# Side-chain swaps in a nanobody against an EthD family reductase

The target is an EthD family reductase from Pseudomonadota.

Target sequence: MADKTYWKILLLMKRKPGTTMAQFEDYYENHHVPLCRPYMQGIARYFRRYLTPQPHAESGTCEELPYDVISEMWFEDEATFQGTLGYITTTVMPDEVVQDELKFFHRPTMRIATVVERETDMSV

Starting nanobody (both chains numbered sequentially, without an antibody scheme): QVQLQESGGGLVAAGGSLRLSCAASGNDFSVIVMGWYRQAPGKERELVASINDIGYTIYADSVKGRFTISRDNAKNTVYLAMASLKPEDTAVYYCAAFGTRIEGGKYTIFFFKAYWGQGTQVTVSS

Co-folded model of the target and the binder:
């Protein structure tokens, strides 16, 4: 299956102050994701990519990152991608989702992005 | 499945008023978000106003205080009342819908697709 095209929405999120990364991941995976599943019809793939700071060889620092997770929604269908993006940019999430996010996200820090991808063919 | 039909565009003098309507048709469903976008020649499509099924609204800064969005949930119909129109409001106005839901007895099923109308021209003469 070469040449499959995905539209992608990225959510950049920071944990609630006072929450450890272990607590954050546990809540997100075991409580929040299941709560959100009814709202996720038509998503082809859904990832949570938890970030671990790494020292930069030149600076030697392992500074706190501005986000703790990049959550990705991948769509095979353009209309579902556009509808999902349209919804999250034009209205509020359902109250049950917002109330659950307040338990473990720092919602004011949240950012939403779409991507343009460029791929280099490494087989040649 | 969902079809959007706009009406109410036209030519109006600056300072005038228009009222746009958009009805969603299709099988047994409720539309979640309805709204209006506009596109002037050579420009990107921009949000004008949106309203969800419980009455939450967003307005572009350029239309606040002049435009009012409303909806009739029973008819899946959204309205845009435009007052104090300016030449810079001249554009094709597109109805948009984001998502539908179907009540299935014990549970609700959500489908998040974008639907677009064909557009209606609004022209404001100076």
């Amino acid at each position: 299956m070469a040449d499959k095209t995905y539209w992608k929405i990225l959510l950049l999120m920071k944990r609630k102050p006072g929450t450890t990364m272990a607590q954050f991941e546990d809540y997100y995976e075991n409580h929040h994701v299941p709560l959100c599943r009814p709202y996720m019809q038509g998503i082809a793939r859904y990832f949570r990519r938890y970030l671990t700071p790494q020292p930069h060889a030149e600076s030697g620092t392992c500074e706190e990152l501005p986000y703790d997770v990049i959550s990705e929604m991948w769509f095979e269908d353009e209309a579902t991608f556009q509808g999902t993006l349209g919804y999250i940019t034009t209205t509020v999430m359902p109250d049950e989702v917002v109330q659950d996010e307040l338990k473990f996200f720092h919602r004011p820090t949240m950012r939403i992005a779409t991507v343009v991808e460029r791929e280099t063919d490494m087989s040649v | 499945q969902v079809q959007l039909q706009e009406s109410g565009g036209g030519l109006v003098a600056a300072g005038g008023s228009l009222r746009l309507s958009c009805a969603a048709s299709g099988n047994d469903f409720s539309v979640i978000v309805m709204g209006w976008y506009r596109q002037a020649p050579g420009k990107e499509r921009e949000l004008v106003a949106s309203i969800n099924d419980i009455g939450y609204t967003i307005y572009a800064d350029s239309v606040k205080g002049r435009f009012t969005i409303s909806r009739d949930n029973a008819k899946n119909t959204v309205y845009l009342a435009m007052a104090s129109l300016k030449p810079e409001d001249t554009a094709v106005y597109y109805c948009a819908a984001f998502g539908t839901r179907i009540e299935g007895g014990k549970y609700t099923i959500f489908f998040f697709k974008a639907y677009w109308g064909q557009g209606t021209q609004v022209t404001v003469s100076s």

All structures and effects on binding here were computed, not measured.

## 1. A114V

Binder A114, in CDR3, made a backbone-to-backbone hydrogen bond with target A79 and rested against Q82. With valine, predicted affinity fell far below that of the parent, the best design so far. The mutant had no reliable docking position. A branched side chain may have kept the two backbones from approaching closely.

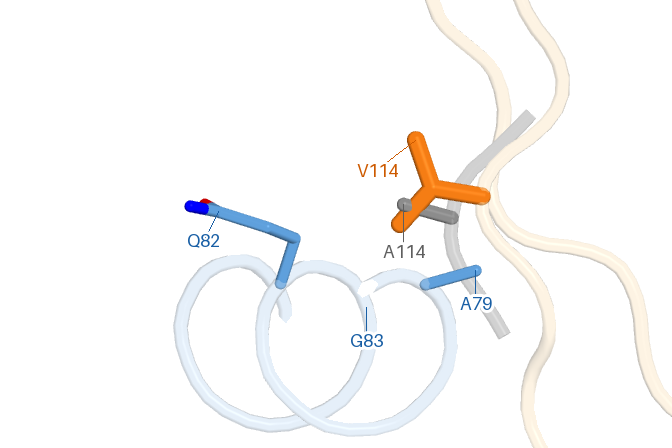
A114V beside target A79, Q82 and G83, with the old side chain gray, the new one orange and target residues blue. Each close-up shows one of several predicted models, with close polar atoms joined by dashes; the description keeps to bonds found in a majority of the models.

## 2. T100P

Binder T100, also in CDR3, had no consistent contact with the target. Proline was expected to impair engagement, and the complex became uncertain. Lost contacts could not explain this, but proline restricts the backbone and may have reshaped the loop.

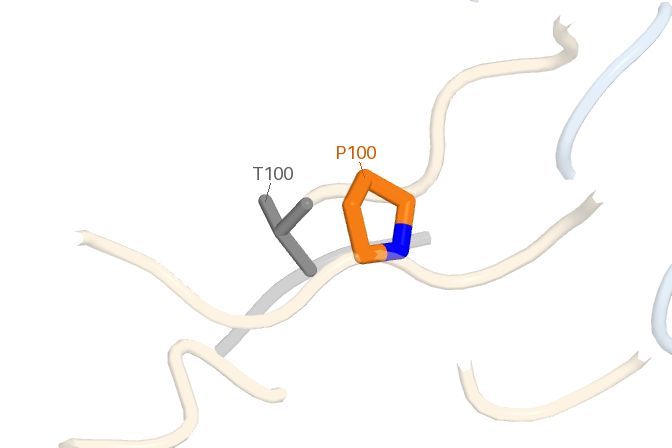
T100P, with no target residue near enough to draw.

## 3. S50E

Binder S50, in CDR2, lay against target T90 and hydrogen-bonded to its backbone. Glutamate greatly impaired modelled binding, leaving no dependable pose. It was probably too long for this close contact, and it normally cannot donate a hydrogen bond as serine does.

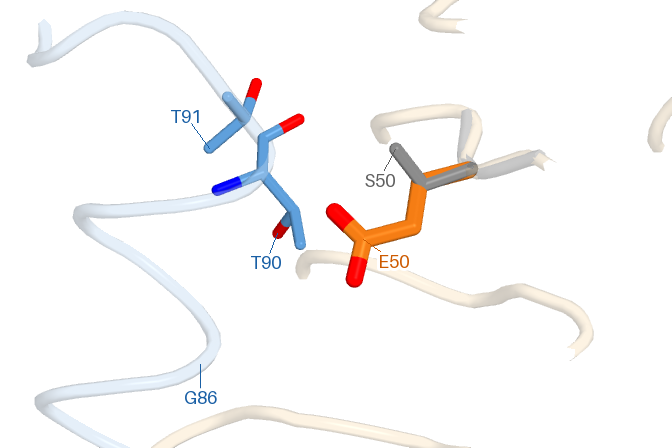
S50E overlaid on the parent's pose, with target G86, T90 and T91.

## 4. S50N

Asparagine next replaced the same serine facing target T90. The predicted consequence was much weaker binding, again without a clear placement. Asparagine is neutral and can donate hydrogen bonds, so size or geometry seemed the problem common to both swaps.

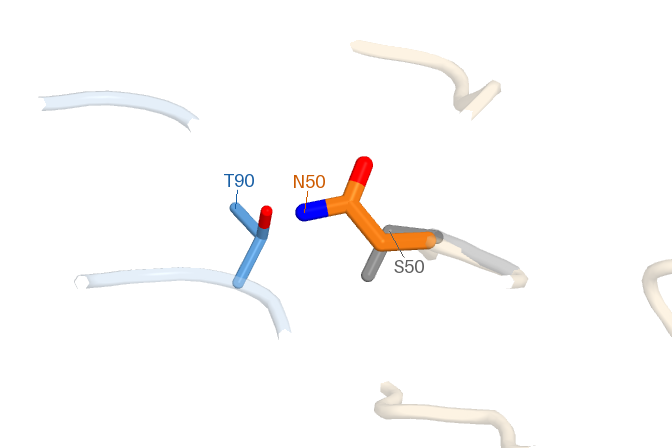
S50N overlaid on the parent's pose, with target T90.

## 5. N52T

Binder N52, in CDR2, formed a hydrogen bond with target T91. Introducing threonine sharply lowered predicted affinity, and no convincing complex emerged. Although polar, threonine is shorter and may not have reached the same partner.

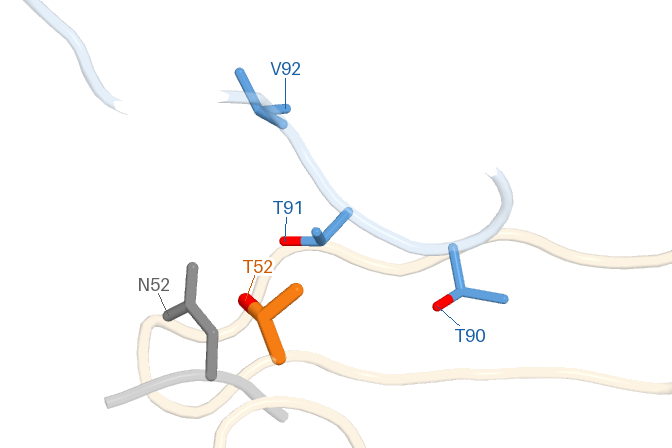
N52T near target T90, T91 and V92.

## 6. N52W

This mutant put tryptophan in place of the asparagine bonded to target T91. The computed verdict was strongly destabilizing for binding, with the docking unresolved. The bulky ring system probably could not reproduce the small amide's bonding geometry.

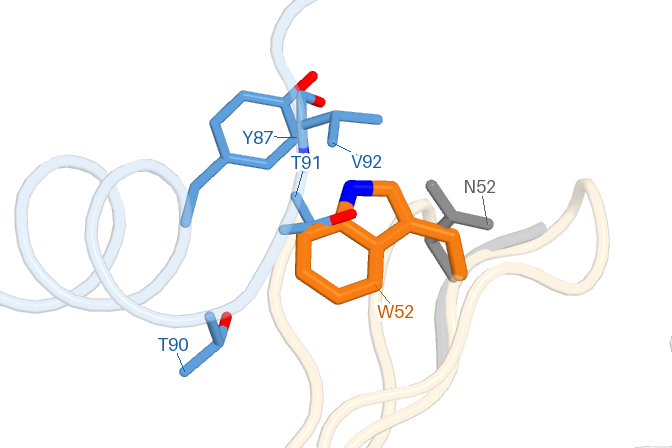
N52W overlaid on the parent's pose, with target Y87, T90, T91 and V92.

## 7. F98S

Binder F98, in CDR3, covered G83, G86 and Y87 on a target helix. With serine, predicted affinity dropped far below the parent's, and the pose was unreliable. Glycines leave a flat patch on a helix that a ring can lie across, and serine likely left it uncovered.

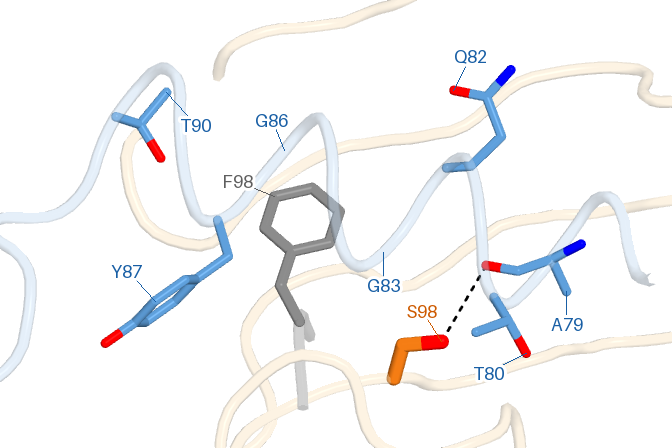
F98S with nearby target residues, including G83, G86 and Y87.

## 8. F98H

Histidine replaced the phenylalanine lying over target G83, G86 and Y87. Engagement was expected to suffer badly, and the mutant found no well-defined position. A smaller, more polar ring apparently could not stand in for the hydrophobic one.

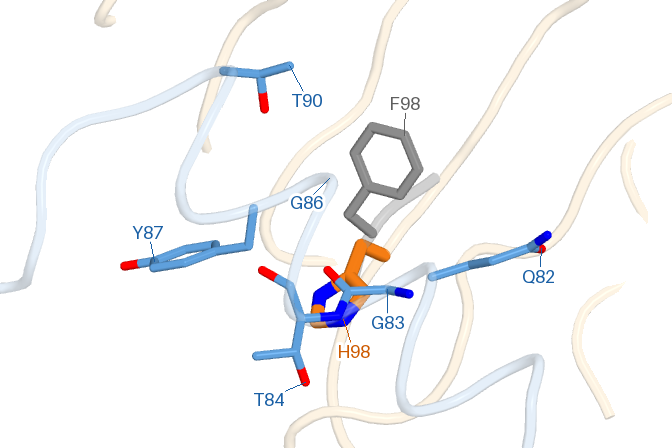
F98H overlaid on the parent's pose, with target residues including G83, G86 and Y87.

## 9. A114F

Phenylalanine replaced the binder alanine next to target A79 and Q82. It severely impaired modelled binding and gave no trustworthy complex. Together with valine, this suggested little spare room beside the backbone hydrogen bond.

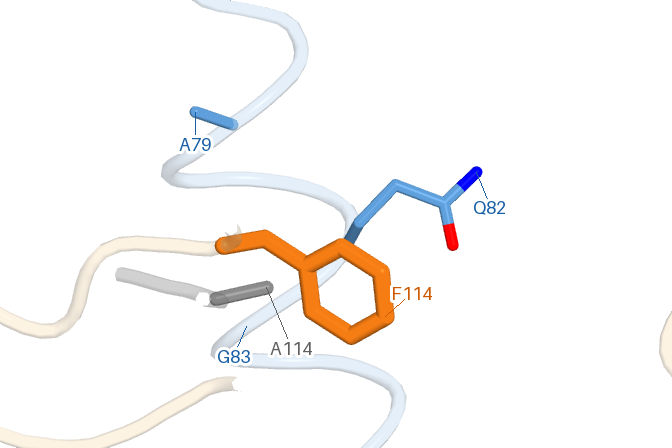
A114F beside target A79, Q82 and G83.

## 10. N52G

Glycine removed the binder side chain that hydrogen-bonded to target T91. Much weaker binding was predicted, with no settled pose. Glycine adds no bulk, so crowding could not explain all the swaps here. Loss of asparagine's particular hydrogen bond fitted all three.

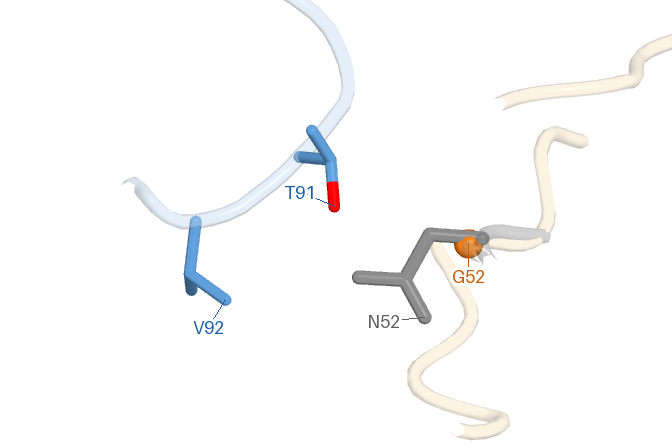
N52G overlaid on the parent's pose, with target T91 and V92.

## 11. V33T

Binder V33, in CDR1, sat against target Y87 and T91. Introducing threonine lowered predicted affinity and left the placement in doubt. The two side chains have nearly the same shape, so trading a methyl for a hydroxyl probably spoiled a nonpolar contact.

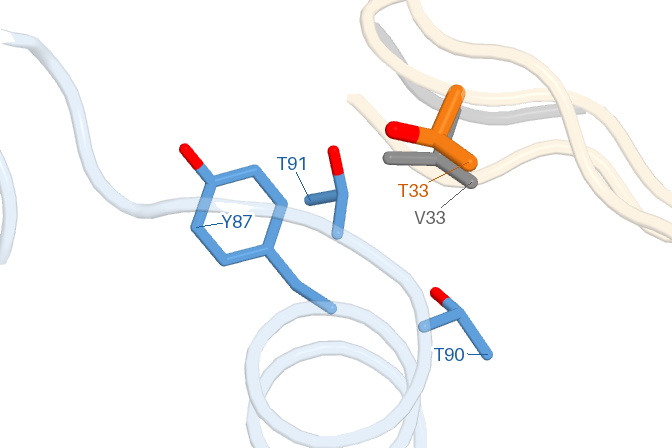
V33T overlaid on the parent's pose, with target Y87, T90 and T91.

## 12. I58N

Binder I58, in CDR2, leaned on target T90. Asparagine was computed to stabilize binding, and this mutant became the parent. N58 only grazed target T89 and T90, so the contacts did not explain the gain. A polar group may simply have suited the edge of the interface.

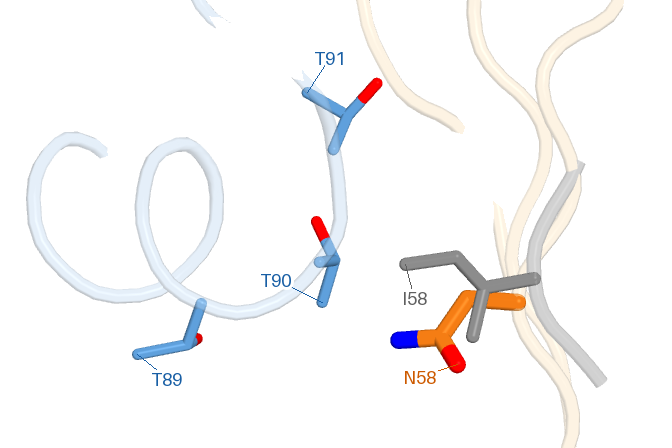
I58N near target T89, T90 and T91.

## 13. F98I

On the parent carrying I58N, isoleucine replaced the ring that had covered target G83, G86 and Y87. Predicted affinity decreased steeply, and no credible pose remained. Hydrophobicity alone was apparently insufficient: all three swaps pointed to a need for a broad, flat, nonpolar face.

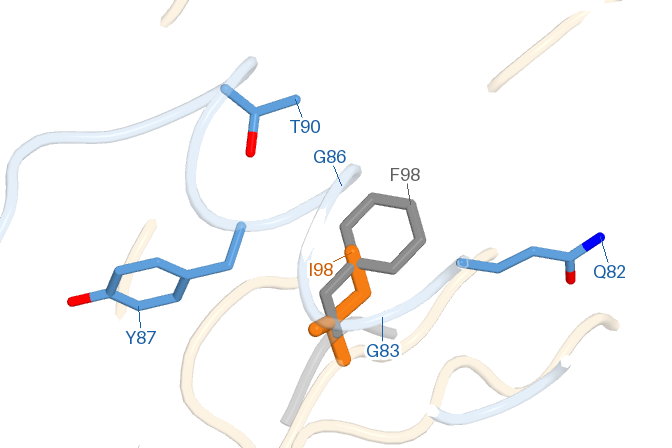
F98I overlaid on the parent's pose, with target residues including G83, G86 and Y87.

## 14. T100P

Proline was tried at binder T100, which lacked a lasting target contact, this time alongside I58N. Engagement was expected to be greatly impaired, and the docking was again uncertain. An indirect effect on CDR3 shape remained the likeliest reason.

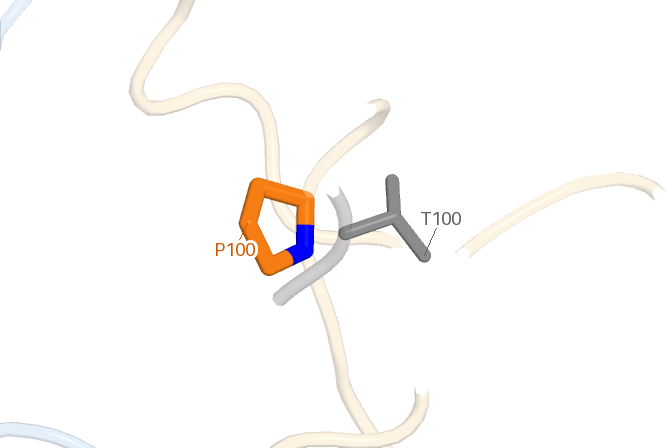
T100P, with no target residue within drawing range.

## 15. I32F

Binder I32, in CDR1, touched target Y87. Phenylalanine heavily impaired modelled binding, and the nanobody could not be placed with confidence. Aromatic rings can pair well, but this one may have crowded the target tyrosine or the neighboring binder loops.

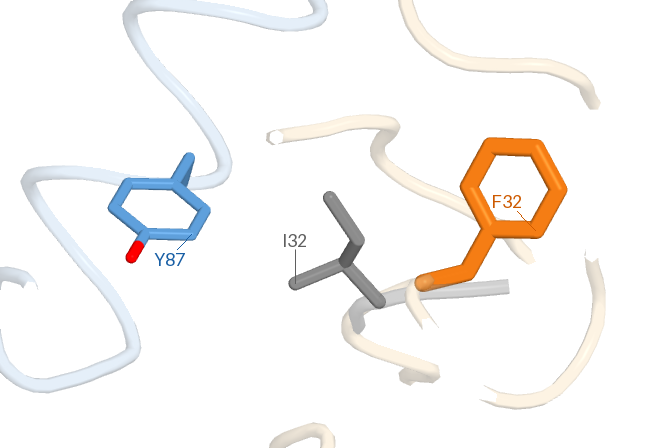
I32F overlaid on the parent's pose, with target Y87.

## 16. T108L

Binder T108, in CDR3, made no persistent contact with the target. With leucine, the predicted consequence was much stronger binding, and the I58N/T108L mutant became the parent.

L108 settled against target Q41, and the pose shifted. Binder K106 gained contacts with target P38 and Y39 and a salt bridge to E96. Meanwhile, binder I32 lost target Y87, and binder F98 lost G83 and Y87. Leucine's longer nonpolar side chain may have helped seat CDR3 along the target's P38–Q41 stretch, so the gain probably came from the rearrangement as well as the new contact.

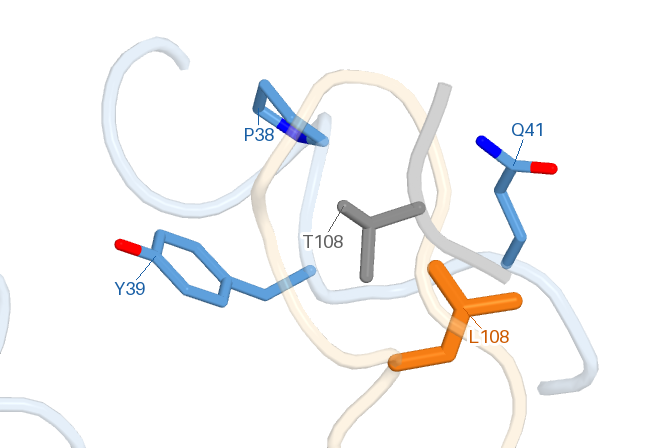
T108L with the old binder overlaid on the new pose, beside target P38, Y39 and Q41.

## 17. Y56R

Binder Y56, in CDR2, lay over target T91 and V92. Introducing arginine lowered predicted affinity by a wide margin. R56 only brushed V92, and a new backbone hydrogen bond between binder F110 and target Y39 did not compensate. A flexible, charged chain was probably a poor cover for these methyl-bearing residues.

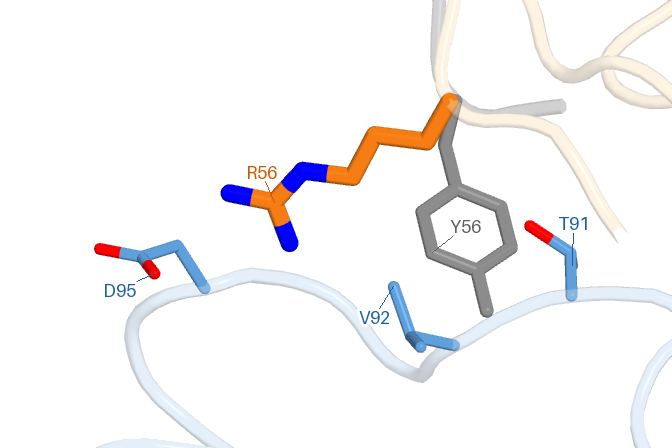
Y56R near target T91, V92 and D95.

## 18. F111N

Binder F111, in CDR3, made only glancing contact with target Q41, G42, T80 and T84. Asparagine was computed to be strongly destabilizing for binding, and no firm pose survived. Such light contacts hardly explained the loss. The ring may have supported the loop and positioned its neighbors, F110 and F112.

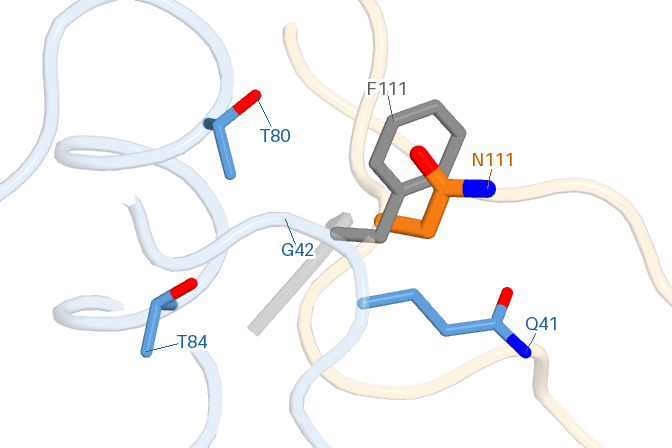
F111N near target Q41, G42, T80 and T84.

## The best design and what the target wants

The best design was I58N/T108L, predicted to bind far better than the start, with a confidently modelled interface.

Final sequence: QVQLQESGGGLVAAGGSLRLSCAASGNDFSVIVMGWYRQAPGKERELVASINDIGYTNYADSVKGRFTISRDNAKNTVYLAMASLKPEDTAVYYCAAFGTRIEGGKYLIFFFKAYWGQGTQVTVSS

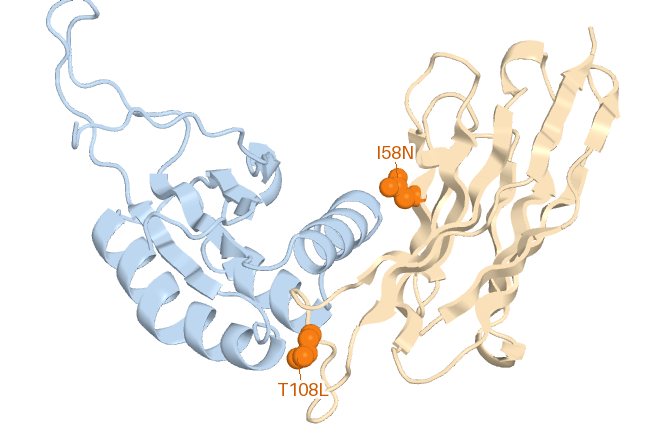
The final complex, with the target pale blue, the binder pale orange and the changed side chains as orange spheres.

The predictions favored a hydrophobic, aromatic-rich CDR3. Binder F110 contacted target M40, I43, M73, F75 and T84, while binder F112 covered G83, T84 and Y87. Binder Y107 lay against target Y87 and P94 and hydrogen-bonded to Y87. Binder I109 met target Y39, Y87, M93 and P94, with a backbone hydrogen bond to Y39. Two binder lysines added salt bridges, K106 to target E96 and K113 to target D77. These roles came from the modelled structure and were not tested by swaps.

Around target T90–V92, the predictions favored a small hydrogen-bonding serine at binder position 50, asparagine at 52, nonpolar valine at 33 and tyrosine at 56, with framework L47 also against target T90. Asparagine beat isoleucine at binder position 58. In CDR3, leucine was preferred at 108, phenylalanine at 98 and 111, and alanine at 114.

The swaps to avoid, by these predictions, were added bulk at binder positions 32, 50 and 114, a hydroxyl at 33, proline at 100, and loss of the N52 amide or the rings at 56, 98 and 111. Only positions 56 and 111 were probed after the pose shifted, so the other preferences were less certain for the final complex.